Minibinder substitutions against a bacterial HIT domain-containing protein

The surface covered by the binder on this bacterial HIT domain-containing protein centred on a loop and the strand leading into it, with a short helical stretch and some arginines at the margins. Every structure here was predicted, and every verdict on binding was computed from those structures, not measured.

Target sequence: MKEDSLAAASPFESIPPARWLAQSEHAFVIDAADPQAPVHMLVIPKQRVTSLLEAPPEVLSEMLVLARDAARTRRIAEDGFRVVINTNPRGAQSVYHLHMHVLGGRQMRWPPG

Starting binder, 79 residues: SNYRYENLSQEEIQAVVQEMIDIFEELVKKGKLYPYEMQASKRKLELFSRIAFEGEPPSEDDIERLFYPLDFLKRIRAQ

In silico complex, binder last:
């Protein structure tokens, strides 16, 4: 499954800039097509990185700044939101192109999973 | 709170799912969905259509999440 995903083209590489809600030098933001919250965005590096484990620090920093700024734009920053990076099978990663979930607009639950 | 979703009648669920289908078909006809979006929307439409029209019982999580794919499609249409 992971090996098959790594061999396949990333679904995020075909997303045109017209869909990008925001961007930085190395990353962009889209609405999730399968939303799990009233606000569900994905922050995605422009150049494919497999997972959190392979990500350069500067890319991770940009992604977090974009997530924070997108949460402000979508008006979930003050009420509260959650950022999630799924890593490998037990972390529920199913697409092996690094992406960060930004979730809000509802009460997030504890424990996280 | 989740009061809106907790008290939906079957007729209300059917109406939400029918609106979702109508917008999805409109966007497909206009070429406004990319393959990843179409695949994700089809999975949700199949699940919610079974709940709305084919007697599949919803979980509590399904009802809570009923409006999310509709809202996504509306945002795409507005772009």
């Amino acid at each position: 499954m992971k090996e098959d995903s790594l061999a396949a083209a990333s679904p995020f590489e075909s997303i045109p800039p017209a869909r990008w809600l925001a961007q930085s030098e190395h990353a962009f933001v889209i609405d999730a097509a399968d939303p799990q919250a009233p606000v569900h965005m994905l922050v995605i590096p422009k150049q494919r990185v497999t997972s959190l484990l392979e990500a350069p620090p500067e890319v991770l920093s940009e992604m977090l700044v974009l997530a924070r700024d997108a949460a402000r734009t979508r008006r979930i920053a003050e009420d509260g939101f959650r950022v999630v990076i799924n890593t490998n099978p037990r972390g529920a990663q199913s697409v092996y192109h690094l992406h960060m979930h930004v979730l809000g607009g509802r009460q997030m639950r504890w424990p996280p999973g | 709170s989740n009061y809106r979703y907790e008290n939906l009648s079957q007729e209300e669920i059917q109406a939400v799912v029918q609106e979702m289908i109508d917008i999805f078909e409109e966007l497909v006809k206009k070429g406004k969905l990319y393959p990843y979006e179409m695949q994700a929307s089809k999975r949700k439409l199949e699940l919610f259509s079974r709940i709305a029209f084919e007697g599949e019982p919803p979980s509590e999580d399904d009802i809570e999440r009923l409006f999310y794919p509709l809202d996504f499609l509306k945002r795409i249409r507005a772009q």

That loop ran from target Ala32 to Pro38, and the binder faced it with its third and fourth helices. Each step was made on the parent, meaning the best design up to that point.

1. p.Ala40Val with p.Tyr68Phe: a much worse binder, by prediction. In the parent, binder Ala40 lay against target Ala33 and Asp34, and binder Tyr68 covered target Pro35 through Pro38. Valine added bulk at one site while phenylalanine removed a hydroxyl at the other. The variant could not be placed reliably on the target, and neither change could be blamed alone.

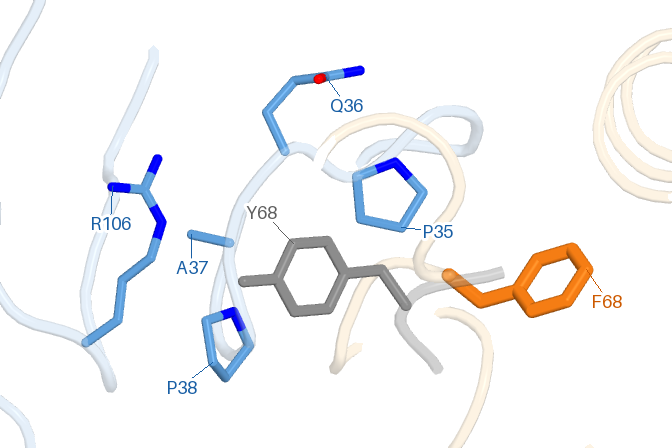
p.Tyr68Phe overlaid on the parent's pose near target Pro35 to Pro38 and Arg106, with the old side chain gray, the new one orange and target residues blue. Each close-up shows one of several predicted models, with close polar atoms joined by dashes; the text follows the consensus of the predictions, so the two can differ.

2. Bearing p.Val16Thr and p.Tyr68Phe, the binder was predicted to bind less strongly. Position 16, in its second helix, made no persistent target contact as either residue. Binder Phe68 still covered target Pro35 through Pro38, so the contacts did not explain the decline. The missing hydroxyl may have mattered, or the polar threonine may have suited the binder's fold less well.

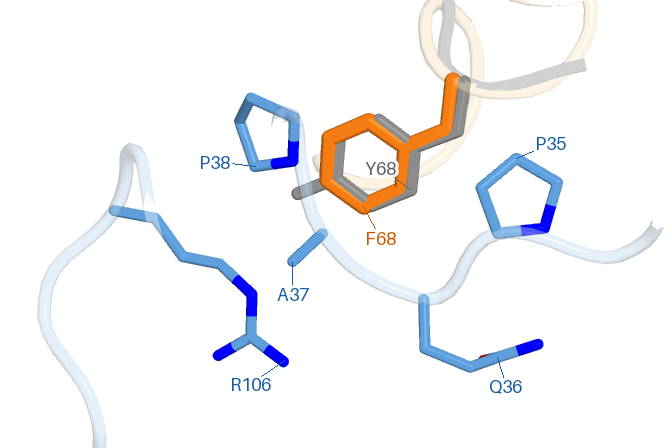
p.Tyr68Phe beside target Pro35, Gln36, Ala37, Pro38 and Arg106.

3. Modelled binding by the p.Lys44Leu, p.Tyr68Phe variant trailed far behind the parent's. Binder Lys44, in the third helix, had formed a salt bridge with target Asp34, which leucine cannot do, and the ring at binder position 68 again lacked its hydroxyl. No dependable complex emerged to show what either new side chain did.

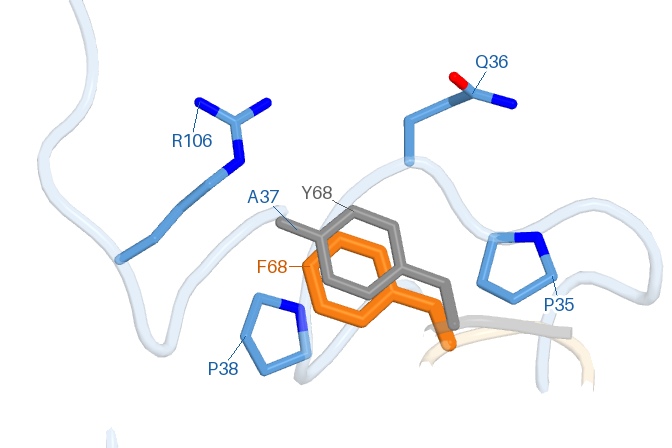
Binder substitution p.Tyr68Phe, drawn with target Pro35 to Pro38 and Arg106.

4. Relative to the parent, p.Ile51Phe with p.Tyr68Phe seemed in the model to disfavor complex formation strongly. Binder Ile51, in the third helix, had no regular contact with the target, and the variant's placement was uncertain. Phe68 was now common to a series of poorer binders, which cast suspicion on it, although it had never been tried alone.

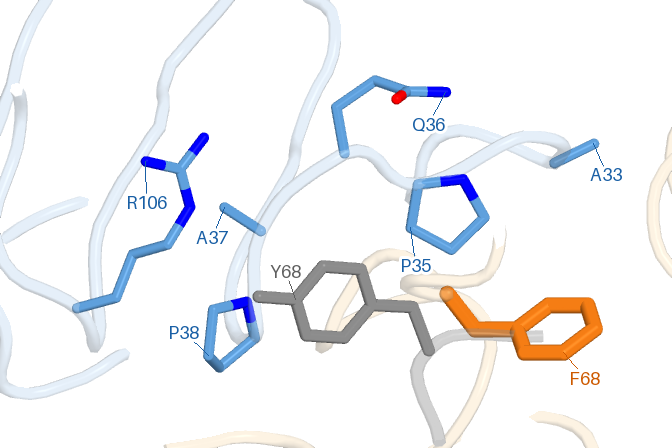
p.Tyr68Phe superposed on the parent's pose, with target Ala33, Pro35 to Pro38 and Arg106.

5. The p.Arg43Leu, p.Ile76Ala variant was expected to bind far less strongly. Binder Arg43 had only grazed target Asp34, whereas binder Ile76, in the fourth helix, had rested against target Arg19. No trustworthy pose was found. Alanine may have been too short to cover the arginine's aliphatic stem, though removing a positive charge near the aspartate could also have contributed.

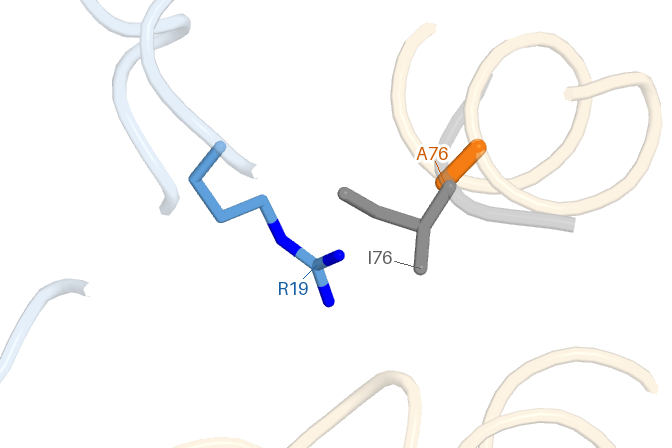
p.Ile76Ala overlaid on the parent's pose beside target Arg19.

6. The computed outcome of p.Lys44Leu with p.Ser49Lys was a more stable complex, and this variant became the parent. Binder Leu44 packed against target Asp34 in place of the salt bridge, while position 49 stayed clear of the target. Binder Tyr36 gained contacts with target Ile30 and Leu42 and a hydrogen bond to the backbone of target Ala33; binder Arg75 lost its packing on target Asp31. Better seating of that tyrosine plausibly outweighed the losses. Leu44 had fared very differently in step 3, so its accompanying substitution apparently mattered.

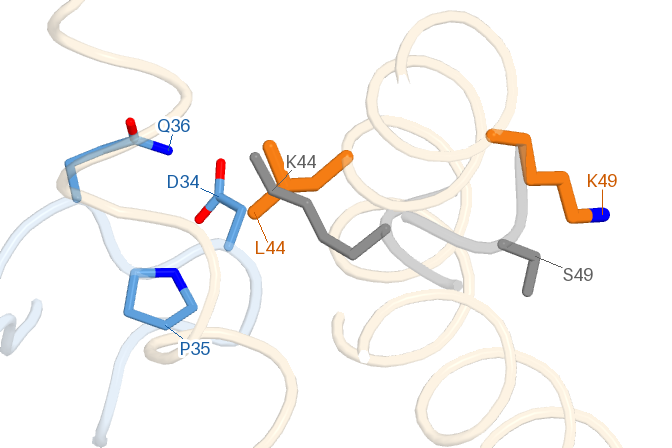
p.Lys44Leu and p.Ser49Lys, with target Asp34, Pro35 and Gln36.

7. p.Glu37Lys with p.Arg75Lys: a far poorer predicted binder. Binder Glu37 had paired with target Arg19 and touched target Ala33, while binder Arg75 had paired with target Asp31. The variant had no reliable docked position. Lysine preserved the charge at 75 but reversed it at 37, making repulsion from target Arg19 the likelier explanation.

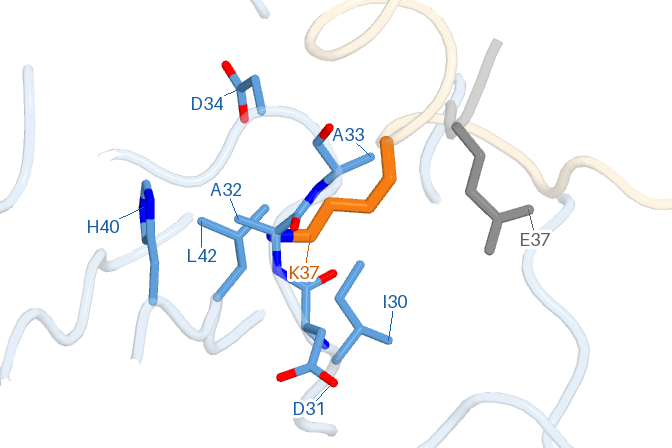
p.Glu37Lys set onto the parent's pose, with target Ile30 to Asp34, His40 and Leu42.

8. With p.Lys32Asn and p.Arg75Gln, the binder's expected grip on the target weakened. Binder loop residue 32 kept its hydrogen bond to target Arg19, as befitted a bond made through the backbone. Binder Gln75, however, only brushed target Asp31, where arginine had formed a salt bridge. Losing that charge pair was the most evident candidate for the cost.

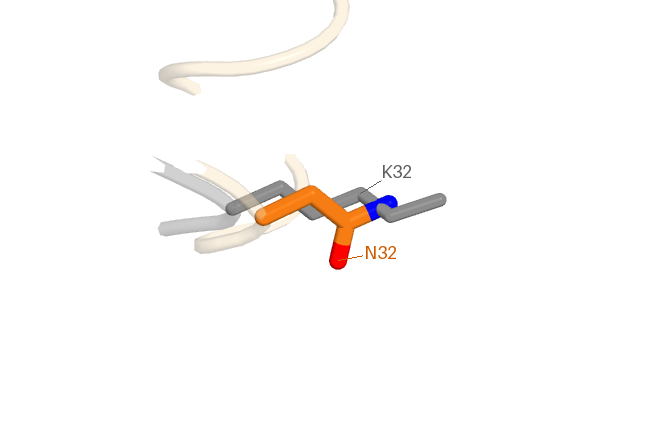
p.Lys32Asn, with no target residue near enough to be drawn.

9. Predicted binding by the p.Gln39Glu, p.Ala40Val variant fell short of the parent's. Binder residue 39 lost its faint contact with target Pro11, while Val40 still met target Ala33 and Asp34. Binder Arg65 exchanged its hydrogen bond to target Gln36 for a salt bridge with target Asp34. Binder Tyr36 left target Leu42, and binder Glu37 left target Ala33. Valine may have propped the third helix away from the loop, which would also fit step 1.

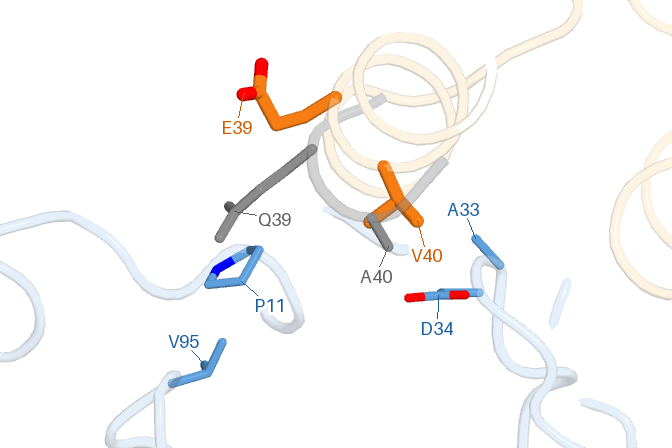
p.Ala40Val and p.Gln39Glu, with target Pro11, Ala33, Asp34 and Val95.

10. Against the parent, p.Ile51Phe with p.Arg77Leu appeared to disfavor the modelled complex. Neither binder position engaged the target steadily, before or after. Binder Tyr36 gained a hydrogen bond to target Asp34, but binder Glu64 lost its salt bridge to target Arg109, and binder Arg65 and Phe72 lost packing on target Gln36 and Pro35, respectively. The effect was presumably indirect, perhaps through the way the binder's helices packed together.

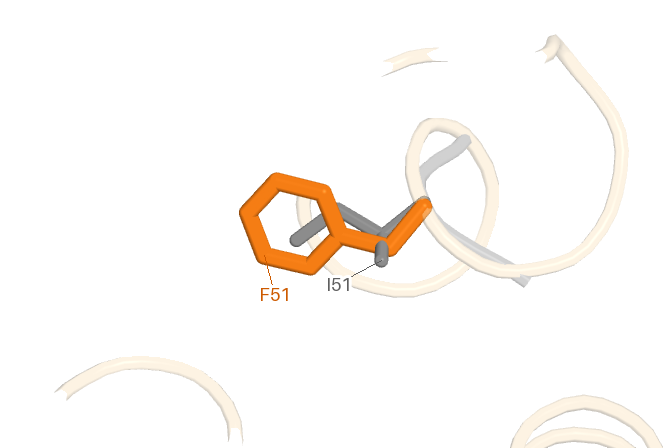
p.Ile51Phe, with no target residue close enough to appear.

11. The p.Glu6Arg, p.Pro69Leu variant probably bound more strongly, going by the prediction, and became the new parent. Binder position 6, in the first helix, remained out of contact. Binder Pro69 had packed on target Pro35, whereas Leu69 only skimmed target Ala33 and Pro35, and the salt bridge from binder Glu64 to target Arg109 disappeared. These contacts did not account for the gain. Replacing proline restores a backbone NH and may have steadied the fourth helix, but the charge reversal at 6 could also have helped.

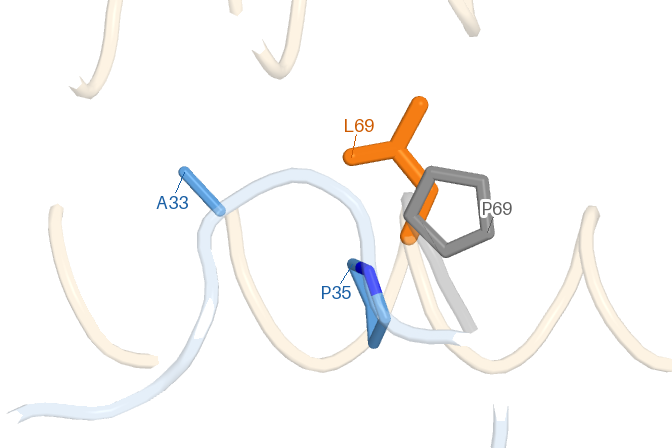
p.Pro69Leu next to target Ala33 and Pro35.

12. The outcome of p.Arg65Ile with p.Arg75Lys was a large predicted destabilization of the complex. Binder Arg65, in the fourth helix, had both packed against target Gln36 and hydrogen-bonded to it, and binder Arg75 had paired with target Asp31. No convincing pose remained. Lysine could in principle keep its charge pair, but isoleucine had neither the reach nor the polar tip to replace Arg65.

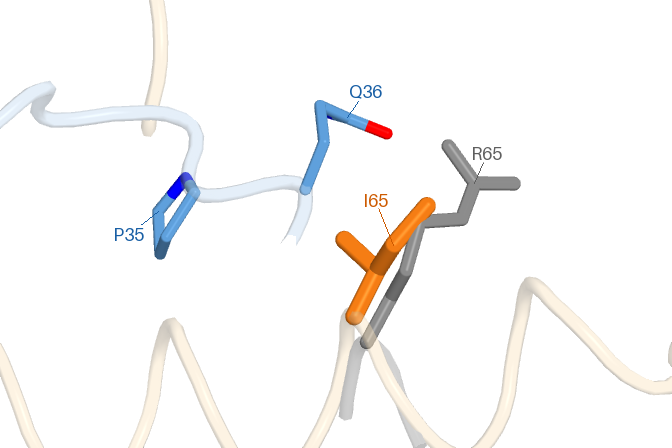
p.Arg65Ile overlaid on the parent's pose, near target Pro35 and Gln36.

13. p.Leu69Ile with p.Ile76Tyr: a much weaker binder in the calculation. Binder Ile69 kept the slight contact with target Ala33 and Pro35, and binder Tyr76 still lay on target Arg19. Between them, binder Phe72 lost its packing on target Asp31 and Ala32. Binder Arg75 moved clear of the like charge of target Arg74, evidently without compensating. The bulky tyrosine or the β-branched isoleucine may have disturbed how the fourth helix sat.

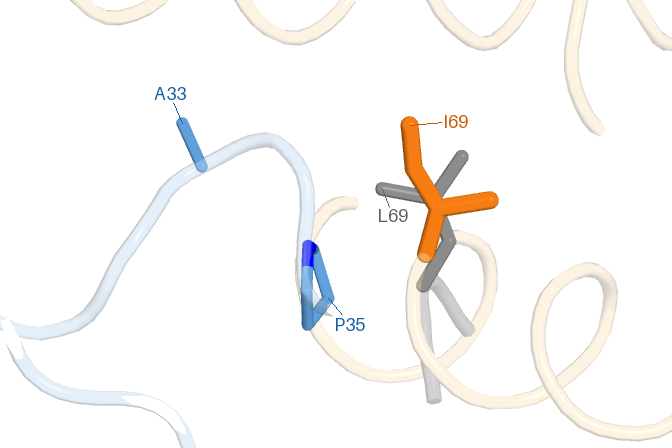
p.Leu69Ile beside target Ala33 and Pro35.

14. Carrying p.Tyr36Ile and p.Arg65Ala, the binder was computed to bind far less strongly. Binder Tyr36 had nestled among target Pro11, Phe12, Ile15, Ile30, Ala33 and Leu42, and hydrogen-bonded to the Ala33 backbone. Isoleucine offered neither the broad ring nor the hydroxyl, and alanine at binder position 65 could not hydrogen-bond to target Gln36 as arginine had. The variant could not be docked with confidence, and either loss might have sufficed.

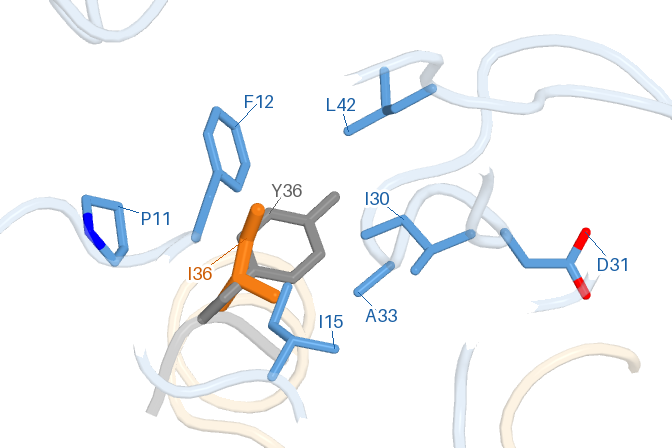
p.Tyr36Ile placed on the parent's pose among target Pro11, Phe12, Ile15, Ile30, Asp31, Ala33 and Leu42.

15. Expected binding by the p.Leu44Val, p.Leu69Phe variant lagged far behind the parent's. The binder shifted on the target: Val44 lost leucine's contact with target Asp34, and Phe69 no longer brushed target Ala33 and Pro35. Binder Glu37 came off target Ala33, binder Ala40 came off target Asp34, and binder Ser41 lost its hydrogen bond to the target Ala33 backbone. Shortening one side chain while enlarging the other apparently unseated the third helix.

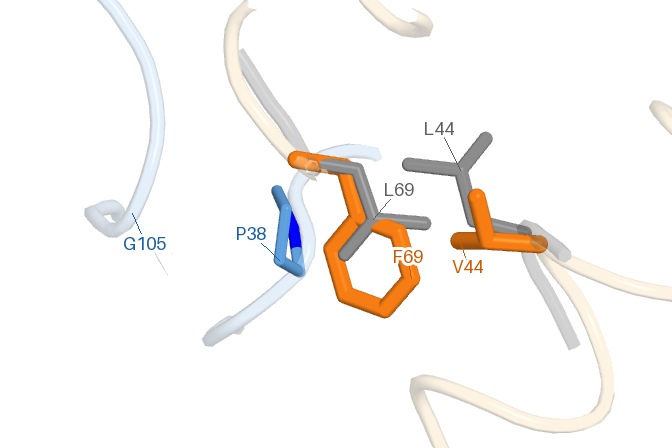
p.Leu44Val and p.Leu69Phe, with the parent laid onto the variant's pose, and target Pro38 and Gly105.

16. Compared with the parent, p.Glu37Asn with p.Arg43His seemed to disfavor the predicted complex heavily. Binder Asn37 still touched target Ala33 but made no salt bridge to target Arg19; binder position 43 had no lasting contact either way. The pose moved, binder Lys32 and Ile76 also let go of target Arg19, and binder Phe72 left target Ala32. Together with step 7, this suggested that the glutamate organized the contacts around that arginine.

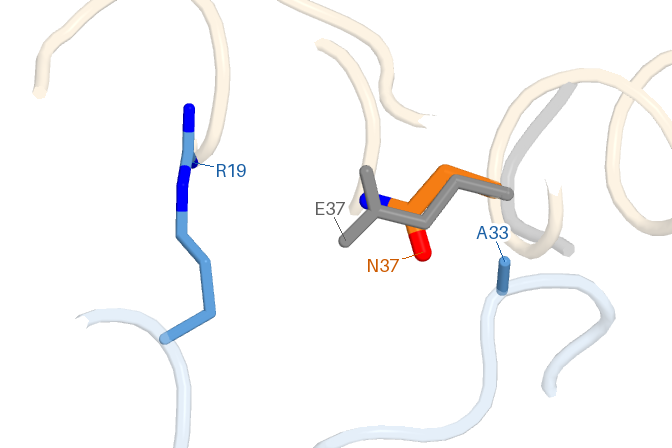
p.Glu37Asn with target Arg19 and Ala33.

17. The p.Arg4Met, p.Arg75Lys variant was predicted to bind more strongly, and replaced the parent. Binder position 4, in the first helix, stayed away from the target. Binder Lys75 kept both the salt bridge to target Asp31 and the proximity to target Arg74, so the contacts left the gain unexplained. Lysine's tolerance here did point to the accompanying substitutions as the likelier trouble in steps 7 and 12.

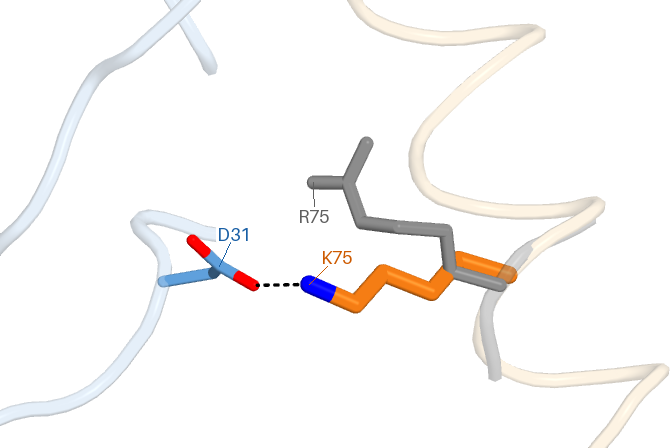
p.Arg75Lys beside target Asp31.

18. The modelled outcome of p.Tyr68Phe with p.Leu69Phe was a less stable complex. Both binder positions kept their contacts, 68 along target Pro35 through Pro38 and 69 lightly on target Ala33 and Pro35. Binder Arg43 and Arg65 gained salt bridges to target Asp34, but binder Glu37, Ala40 and Ser41 lost the same loop contacts as in step 15. Phe69, shared by both variants, may have wedged the third helix away.

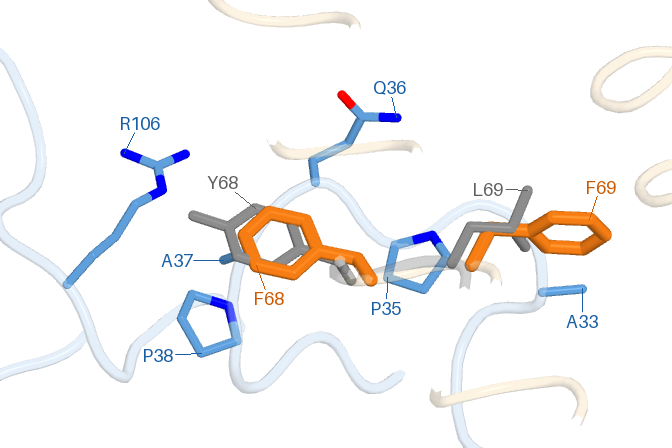
p.Tyr68Phe and p.Leu69Phe, with target Ala33, Pro35 to Pro38 and Arg106.

The best design overall came from step 17 and carried p.Arg4Met, p.Glu6Arg, p.Lys44Leu, p.Ser49Lys, p.Pro69Leu and p.Arg75Lys. Its interface was modelled with confidence, and its predicted binding far surpassed that of the starting design.

Final binder: SNYMYRNLSQEEIQAVVQEMIDIFEELVKKGKLYPYEMQASKRLLELFKRIAFEGEPPSEDDIERLFYLLDFLKKIRAQ

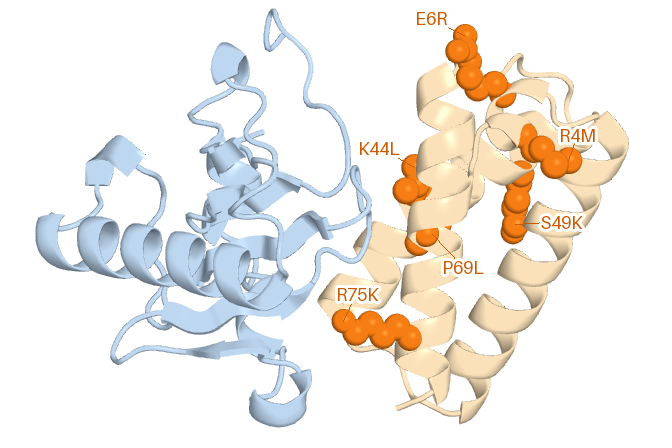
The whole final complex, with the target pale blue, the binder pale orange and side chains that differ from the start as orange spheres.

Because substitutions came in pairs, the preferences at single positions remain inferences. The predictions favored a binder that held the target loop closely with its third and fourth helices. In the third, that meant tyrosine at 36 to fill the hydrophobic patch around target Ile30 and Leu42 and bond to the Ala33 backbone, a small alanine at 40, serine at 41 for another bond to that backbone, and leucine at 44 against target Asp34. In the fourth, it meant arginine at 65 for target Gln36, tyrosine at 68 over target Pro35 to Pro38, leucine at 69, and phenylalanine at 72 on target Asp31 to Ala33.

At the margins, the favored designs met target Arg19 with binder Glu37, supported by Tyr34, Ile76, Gln79 and the backbone of residue 32. They offered target Asp31 a positive side chain at binder position 75, and target Arg109 an aspartate at 61. On the binder, the predictions argued against losing the charge at 37 or 75, adding bulk at 40, shortening 36, 65 or 76, and placing tyrosine at 76 or phenylalanine at 51, 68 or 69. Salt bridges to target Asp34 appeared dispensable, and did not make up for looser packing against the loop.